Nanobody side chains at the surface of a Tenacibaculum Rieske protein

A strand glycine, offering a partner only its backbone, marks the site examined here on a Rieske 2Fe-2S domain-containing protein from Tenacibaculum. The binder is a nanobody of 126 residues. All structures and effects on binding described below are computed, and none has been measured.

Target sequence: MNAIIDLSLPEFSGLLVPGGESQNVIQGRNVFIFRTGASGYRAFDQQCPEQNCSSLMTFNGVEISCPCDDKKYNYLSGGAPLDGKGCNALLYFVTPISNNQLRISR

Starting nanobody sequence: EVQLLESGGGLVQPGGSLRLSCAASGFTVRDYNMSWVRQAPGKGPEWVSGIFALKDLTYYADSVQGRFTISRDNSKNTLYLQMNSLRAEDTAVYYCARQYRGRGLFTTLWEFFDSRGQGTLVTVSS

Numbering runs sequentially along each chain and follows no antibody scheme. In the starting model, that glycine, target Gly19, hydrogen bonds with binder Asn33 and Gln99 and lies against binder Phe52. These belong, respectively, to the binding loops CDR1, CDR3 and CDR2. Every mutation is made in the nanobody, and each mutant is built from and compared with the running best, initially the starting design.

1. With phenylalanine 52 to leucine and arginine 101 to serine, the predicted interaction with the target suffers greatly. Binder Phe52 originally rests against target Gly19, Thr36 and Leu76, and binder Arg101 against target Gly61. Both replacements are smaller and may leave gaps, but the mutant has no reliable modelled placement, and the two effects cannot be separated.

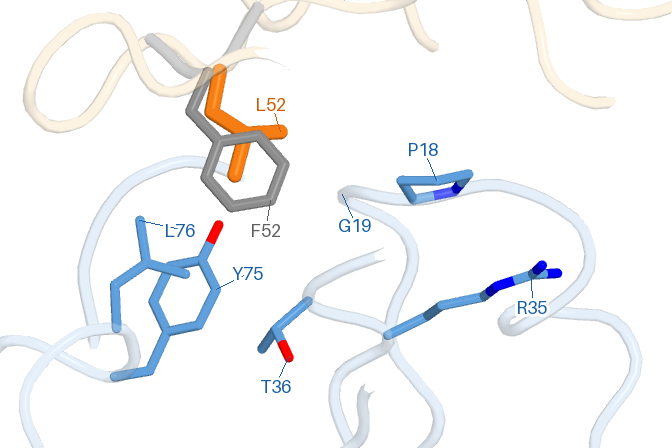
Phenylalanine 52 to leucine, with the old side chain in gray, the new in orange, and target residues including Gly19, Thr36 and Leu76 in blue. The close-ups each come from a single predicted structure, whose polar contacts are dashed; the discussion ignores those that don't recur across predictions.

2. The substitutions phenylalanine 52 to methionine and glycine 104 to serine sharply reduce predicted affinity. A flexible chain replaces the ring lying on target Gly19, Thr36 and Leu76, while serine adds a side chain where the binder only grazes target Ser13. No trustworthy complex emerges, and either mutation could be responsible.

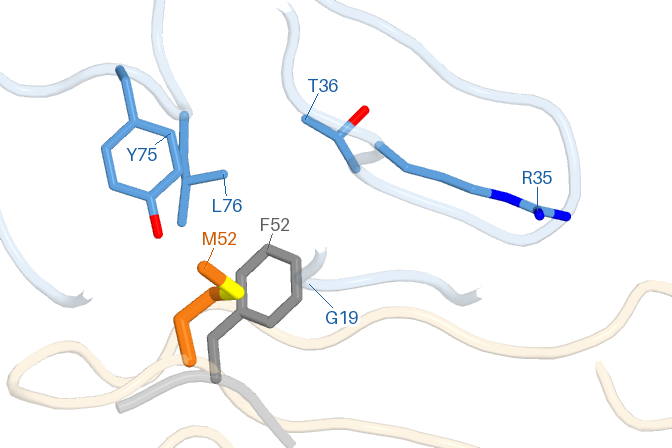
Phenylalanine 52 to methionine, beside target Gly19, Thr36 and Leu76.

3. In the calculations, arginine 103 to tyrosine with phenylalanine 112 to tryptophan appears to compromise binding severely. Beforehand, binder Arg103 contacts target Gln23, and binder Phe112 covers target Gly14, Leu16 and Val17. The bulky new rings may be hard to accommodate, although the mutant's position is too uncertain to show this.

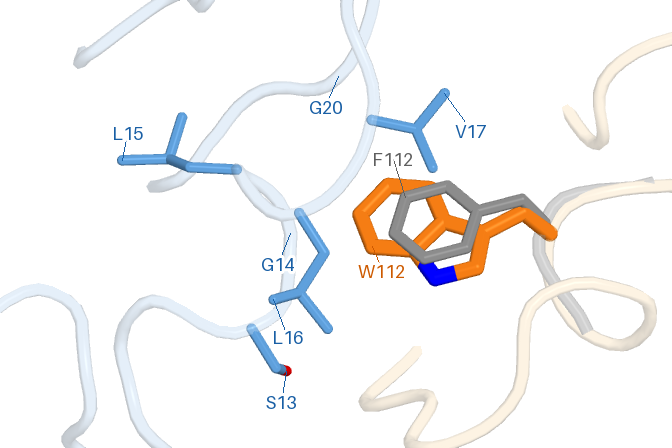
Phenylalanine 112 to tryptophan, laid onto the earlier design's pose, with target Gly14, Leu16 and Val17.

4. The binder is modified through glutamine 99 to aspartate, and its predicted affinity falls steeply. Binder Gln99 hydrogen bonds to the backbone of target Gly19. Aspartate is shorter, negatively charged and unable to donate a side-chain hydrogen bond, so it plausibly fails to sustain that link. No dependable structure is available to confirm the inference.

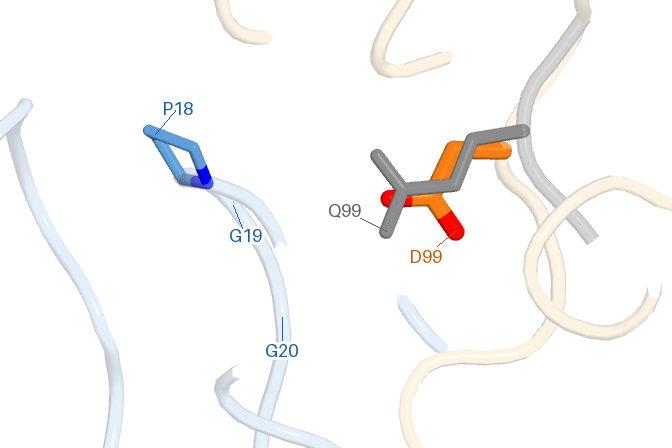
Glutamine 99 to aspartate, near target Pro18, Gly19 and Gly20.

5. For the mutant combining asparagine 33 to aspartate and leucine 105 to lysine, the computed interaction suffers heavily. Binder Asn33 bonds to the backbone of target Gly19, and binder Leu105 sits against target Pro10. Each mutation puts a charge into a neutral contact, which may be costly, but the new contacts cannot be modelled with confidence. The starting design remains the running best.

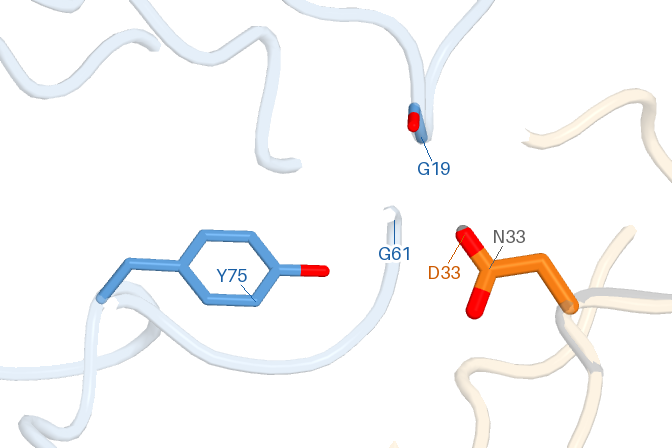
Asparagine 33 to aspartate, superimposed on the earlier design's pose, with target Gly19, Gly61 and Tyr75.

6. The substitutions glutamine 99 to arginine and leucine 105 to valine greatly enhance predicted affinity. Binder Arg99 keeps the hydrogen bond to the target Gly19 backbone, and binder Val105 still meets target Pro10. Around them, binder Asn33 transfers its backbone bond from target Gly19 to Gly61, binder Leu54 exchanges target Val62 for Tyr75 and Leu76, and binder Trp47 loses target Val17. This reseating may underlie the gain, which cannot be assigned to either mutation alone. Both are carried forward.

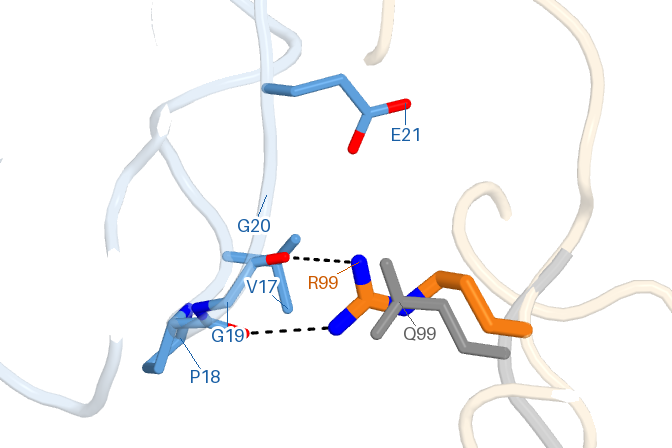
Glutamine 99 to arginine, alongside the target segment from Val17 to Glu21.

7. According to the model, leucine 54 to serine appears to weaken binding drastically. In the running best, binder Leu54 nestles among the target loop residues Asn74, Tyr75, Leu76 and Leu82. A small, polar serine probably cannot cover this largely hydrophobic patch, and the mutant finds no convincing bound arrangement.

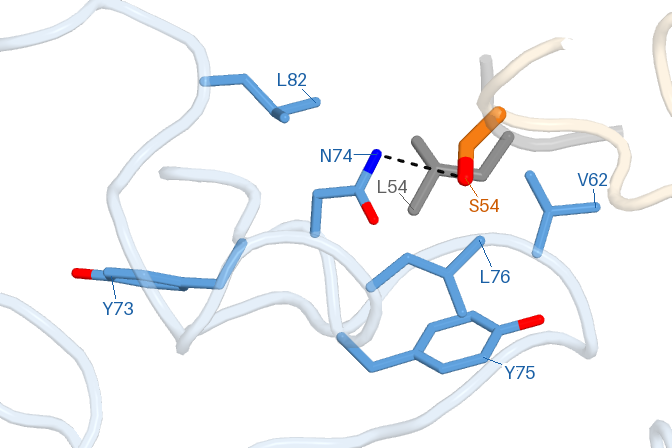
Leucine 54 to serine, among target Asn74, Tyr75, Leu76 and Leu82.

8. When the binder is changed through asparagine 33 to histidine, its expected affinity drops sharply. Binder Asn33 now hydrogen bonds to the backbone of target Gly61. Histidine can also form hydrogen bonds, so the difficulty may lie in the size or geometry of its ring, though the resulting complex is too uncertain to inspect.

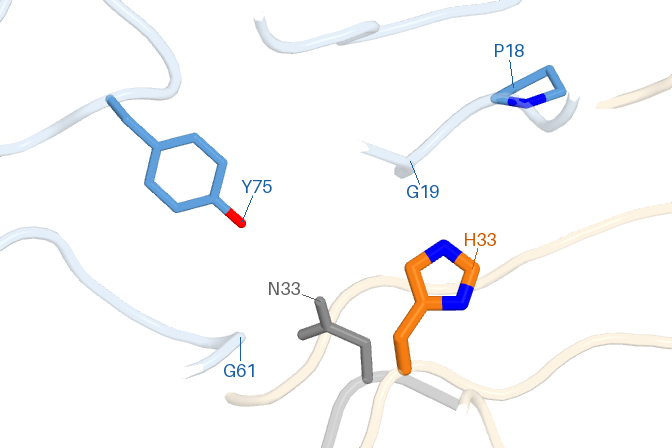
Asparagine 33 to histidine, near target Gly19, Gly61 and Tyr75.

9. The predicted interaction between the target and the lysine 55 to phenylalanine mutant benefits. Binder Lys55 only brushes target Asn74 and Leu82, whereas the new ring packs against Leu82. Exchanging a flexible, charged side chain for a hydrophobic one probably extends the nonpolar contact made by neighbouring binder Leu54. This mutant becomes the running best.

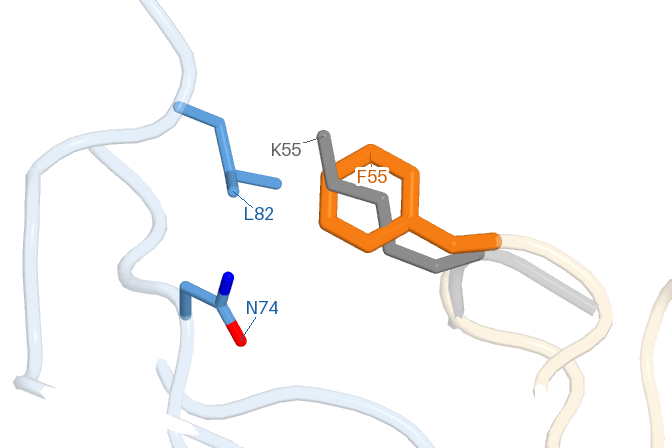
Lysine 55 to phenylalanine, beside target Asn74 and Leu82.

10. The phenylalanine 52 to leucine substitution, now made alone, greatly reduces computed affinity. Of the ring's target partners, leucine retains Leu76 and gives up Gly19 and Thr36. Binder Leu54 also loses target Asn74, binder Phe55 loses target Leu82, and binder Arg99 loses its bond to target Gly19. New contacts from binder Tyr59 to target Thr36 and from binder Trp47 to target Val17 do not compensate. The flat ring thus seems to position its neighbours as well as fill space.

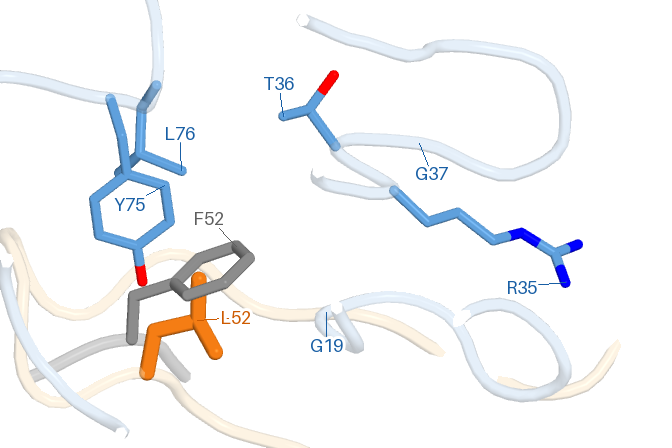
Phenylalanine 52 to leucine, with target Gly19, Thr36, Gly37 and Leu76.

11. In the calculations, phenylalanine 112 to histidine appears to boost binding. Both rings lie against target Gly14 and Val17, so the local contacts do not explain the gain. Elsewhere, binder Trp47 regains target Val17. Binder Arg99 gives up its hydrogen bond to target Gly19 and a salt bridge with target Glu21, instead bonding to the target Pro18 backbone and resting on Gly19. The smaller, more polar ring may permit this adjustment, and the mutation is kept.

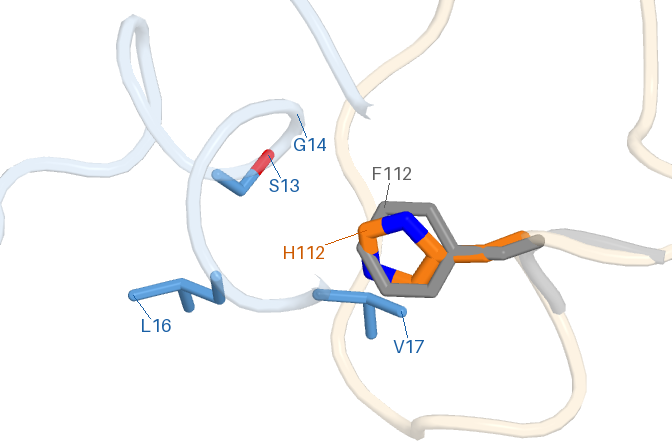
Phenylalanine 112 to histidine, near target Ser13, Gly14, Leu16 and Val17.

12. The binder is modified through tyrosine 32 to glutamate and phenylalanine 52 to tyrosine, and its predicted affinity holds roughly steady. Binder position 32 only skims target Val62 in either form. Binder Tyr52 preserves the packing on target Gly19, Thr36 and Leu76 and adds hydrogen bonds to the backbone of target Arg35 and Thr36. These may merely repay the cost of burying a hydroxyl, or the two mutations may offset each other. Neither is adopted.

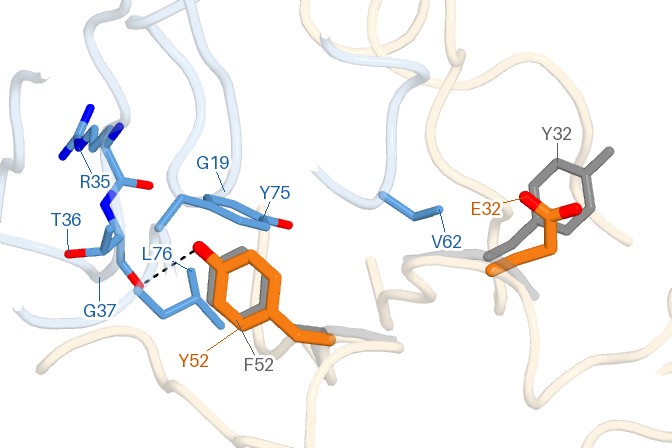
Phenylalanine 52 to tyrosine and tyrosine 32 to glutamate, with target Gly19, Arg35, Thr36, Val62 and Leu76.

13. With asparagine 33 to leucine, the modelled interaction suffers badly. Leucine touches target Gly19, but its side chain cannot reproduce the hydrogen bond to target Gly61, and binder Arg101 loses contact with target Gly61 and Val62. Taken with the histidine result, this suggests that the position needs both compactness and a suitably placed polar group.

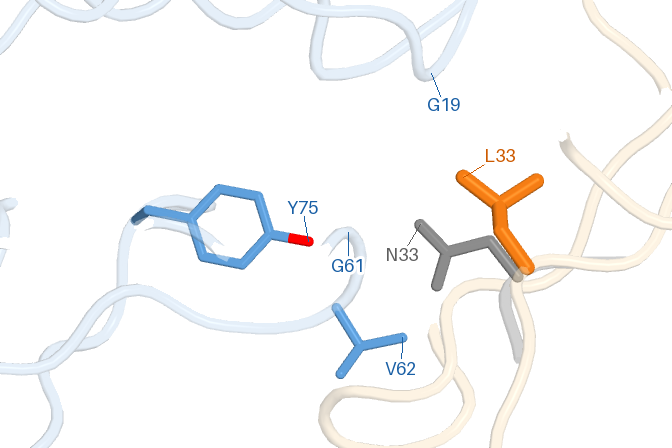
Asparagine 33 to leucine, beside target Gly19, Gly61 and Val62.

14. The leucine 109 to asparagine substitution reduces predicted affinity. Binder Leu109 scarcely reaches target Val17, whereas asparagine packs against it, and binder His112 gains a hydrogen bond to the target Ser13 backbone. These added contacts leave the decline unexplained, and leucine is retained.

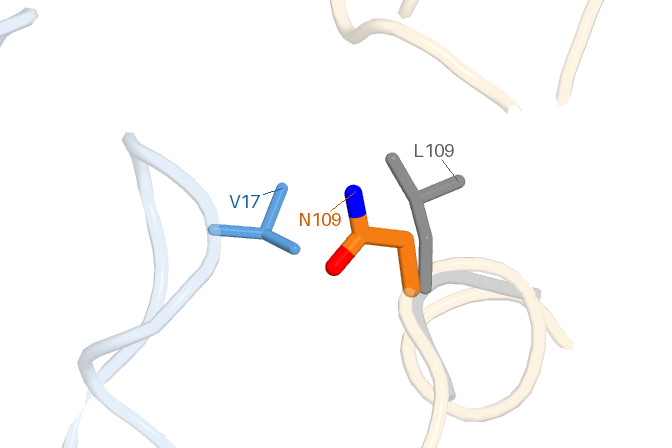
Leucine 109 to asparagine, next to target Val17.

15. As modelled, glycine 104 to valine appears to compromise binding. Binder Gly104 lightly touches target Ser13, and valine makes no persistent target contact. Since little direct contact is lost, the cost may lie in the shape of CDR3, as glycine allows backbone angles that branched valine disfavors.

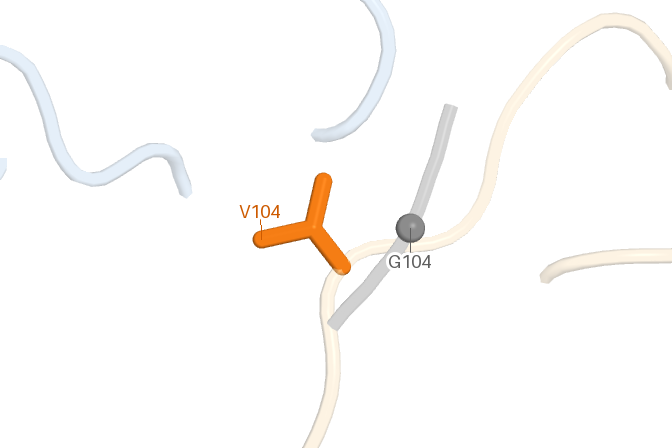
Glycine 104 to valine, with no target residue close enough to be drawn.

16. When the binder is altered through phenylalanine 52 to glutamine and phenylalanine 113 to isoleucine, its computed affinity falls steeply. The first mutation removes the ring lying on target Gly19, Thr36 and Leu76, and the second removes one resting on target Val17. The mutant cannot be placed reliably. Its decline fits an aromatic preference at binder position 52, although position 113 may contribute.

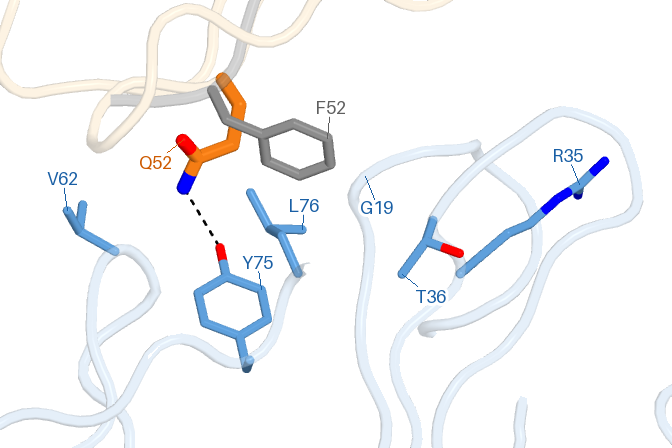
Phenylalanine 52 to glutamine, near target Gly19, Thr36 and Leu76.

The best design overall is mutant 11, which carries lysine 55 to phenylalanine, glutamine 99 to arginine, leucine 105 to valine and phenylalanine 112 to histidine. Its interface is modelled with confidence, and it is predicted to bind far better than the starting design.

Final nanobody sequence: EVQLLESGGGLVQPGGSLRLSCAASGFTVRDYNMSWVRQAPGKGPEWVSGIFALFDLTYYADSVQGRFTISRDNSKNTLYLQMNSLRAEDTAVYYCARRYRGRGVFTTLWEHFDSRGQGTLVTVSS

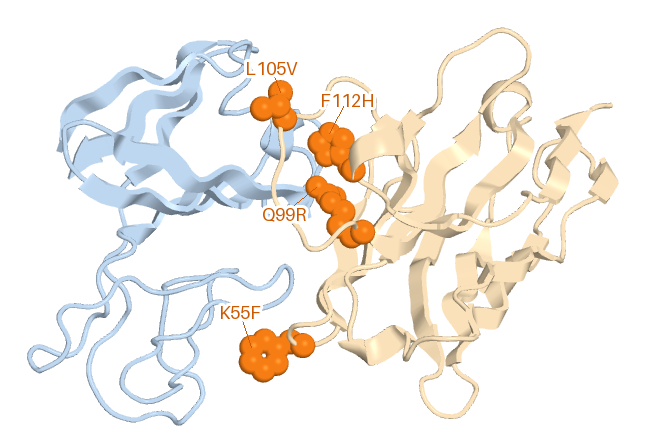
The whole final complex, with the target in pale blue, the binder in pale orange and the side chains that differ from the start as orange spheres.

Against this target, the predictions favor hydrophobic packing combined with hydrogen bonds to exposed backbone. In CDR2, they favor an aromatic ring at binder position 52 over target Gly19, Thr36 and Leu76, with leucine at 54 and phenylalanine at 55 covering target Tyr75, Leu76 and Leu82. The preferred backbone partners are binder Asn33 for target Gly61 and binder Arg99 for target Pro18 and Gly19, although the arginine's benefit is seen only together with binder Val105. Against target Gly14 and Val17, histidine is favored over phenylalanine at binder position 112.

Within the binder, the predictions disfavor losing the ring at 52, serine at 54, histidine or leucine at 33, and aspartate at 99. They also favor retaining Gly104 and Leu109, even though both lie at the margin of the interface.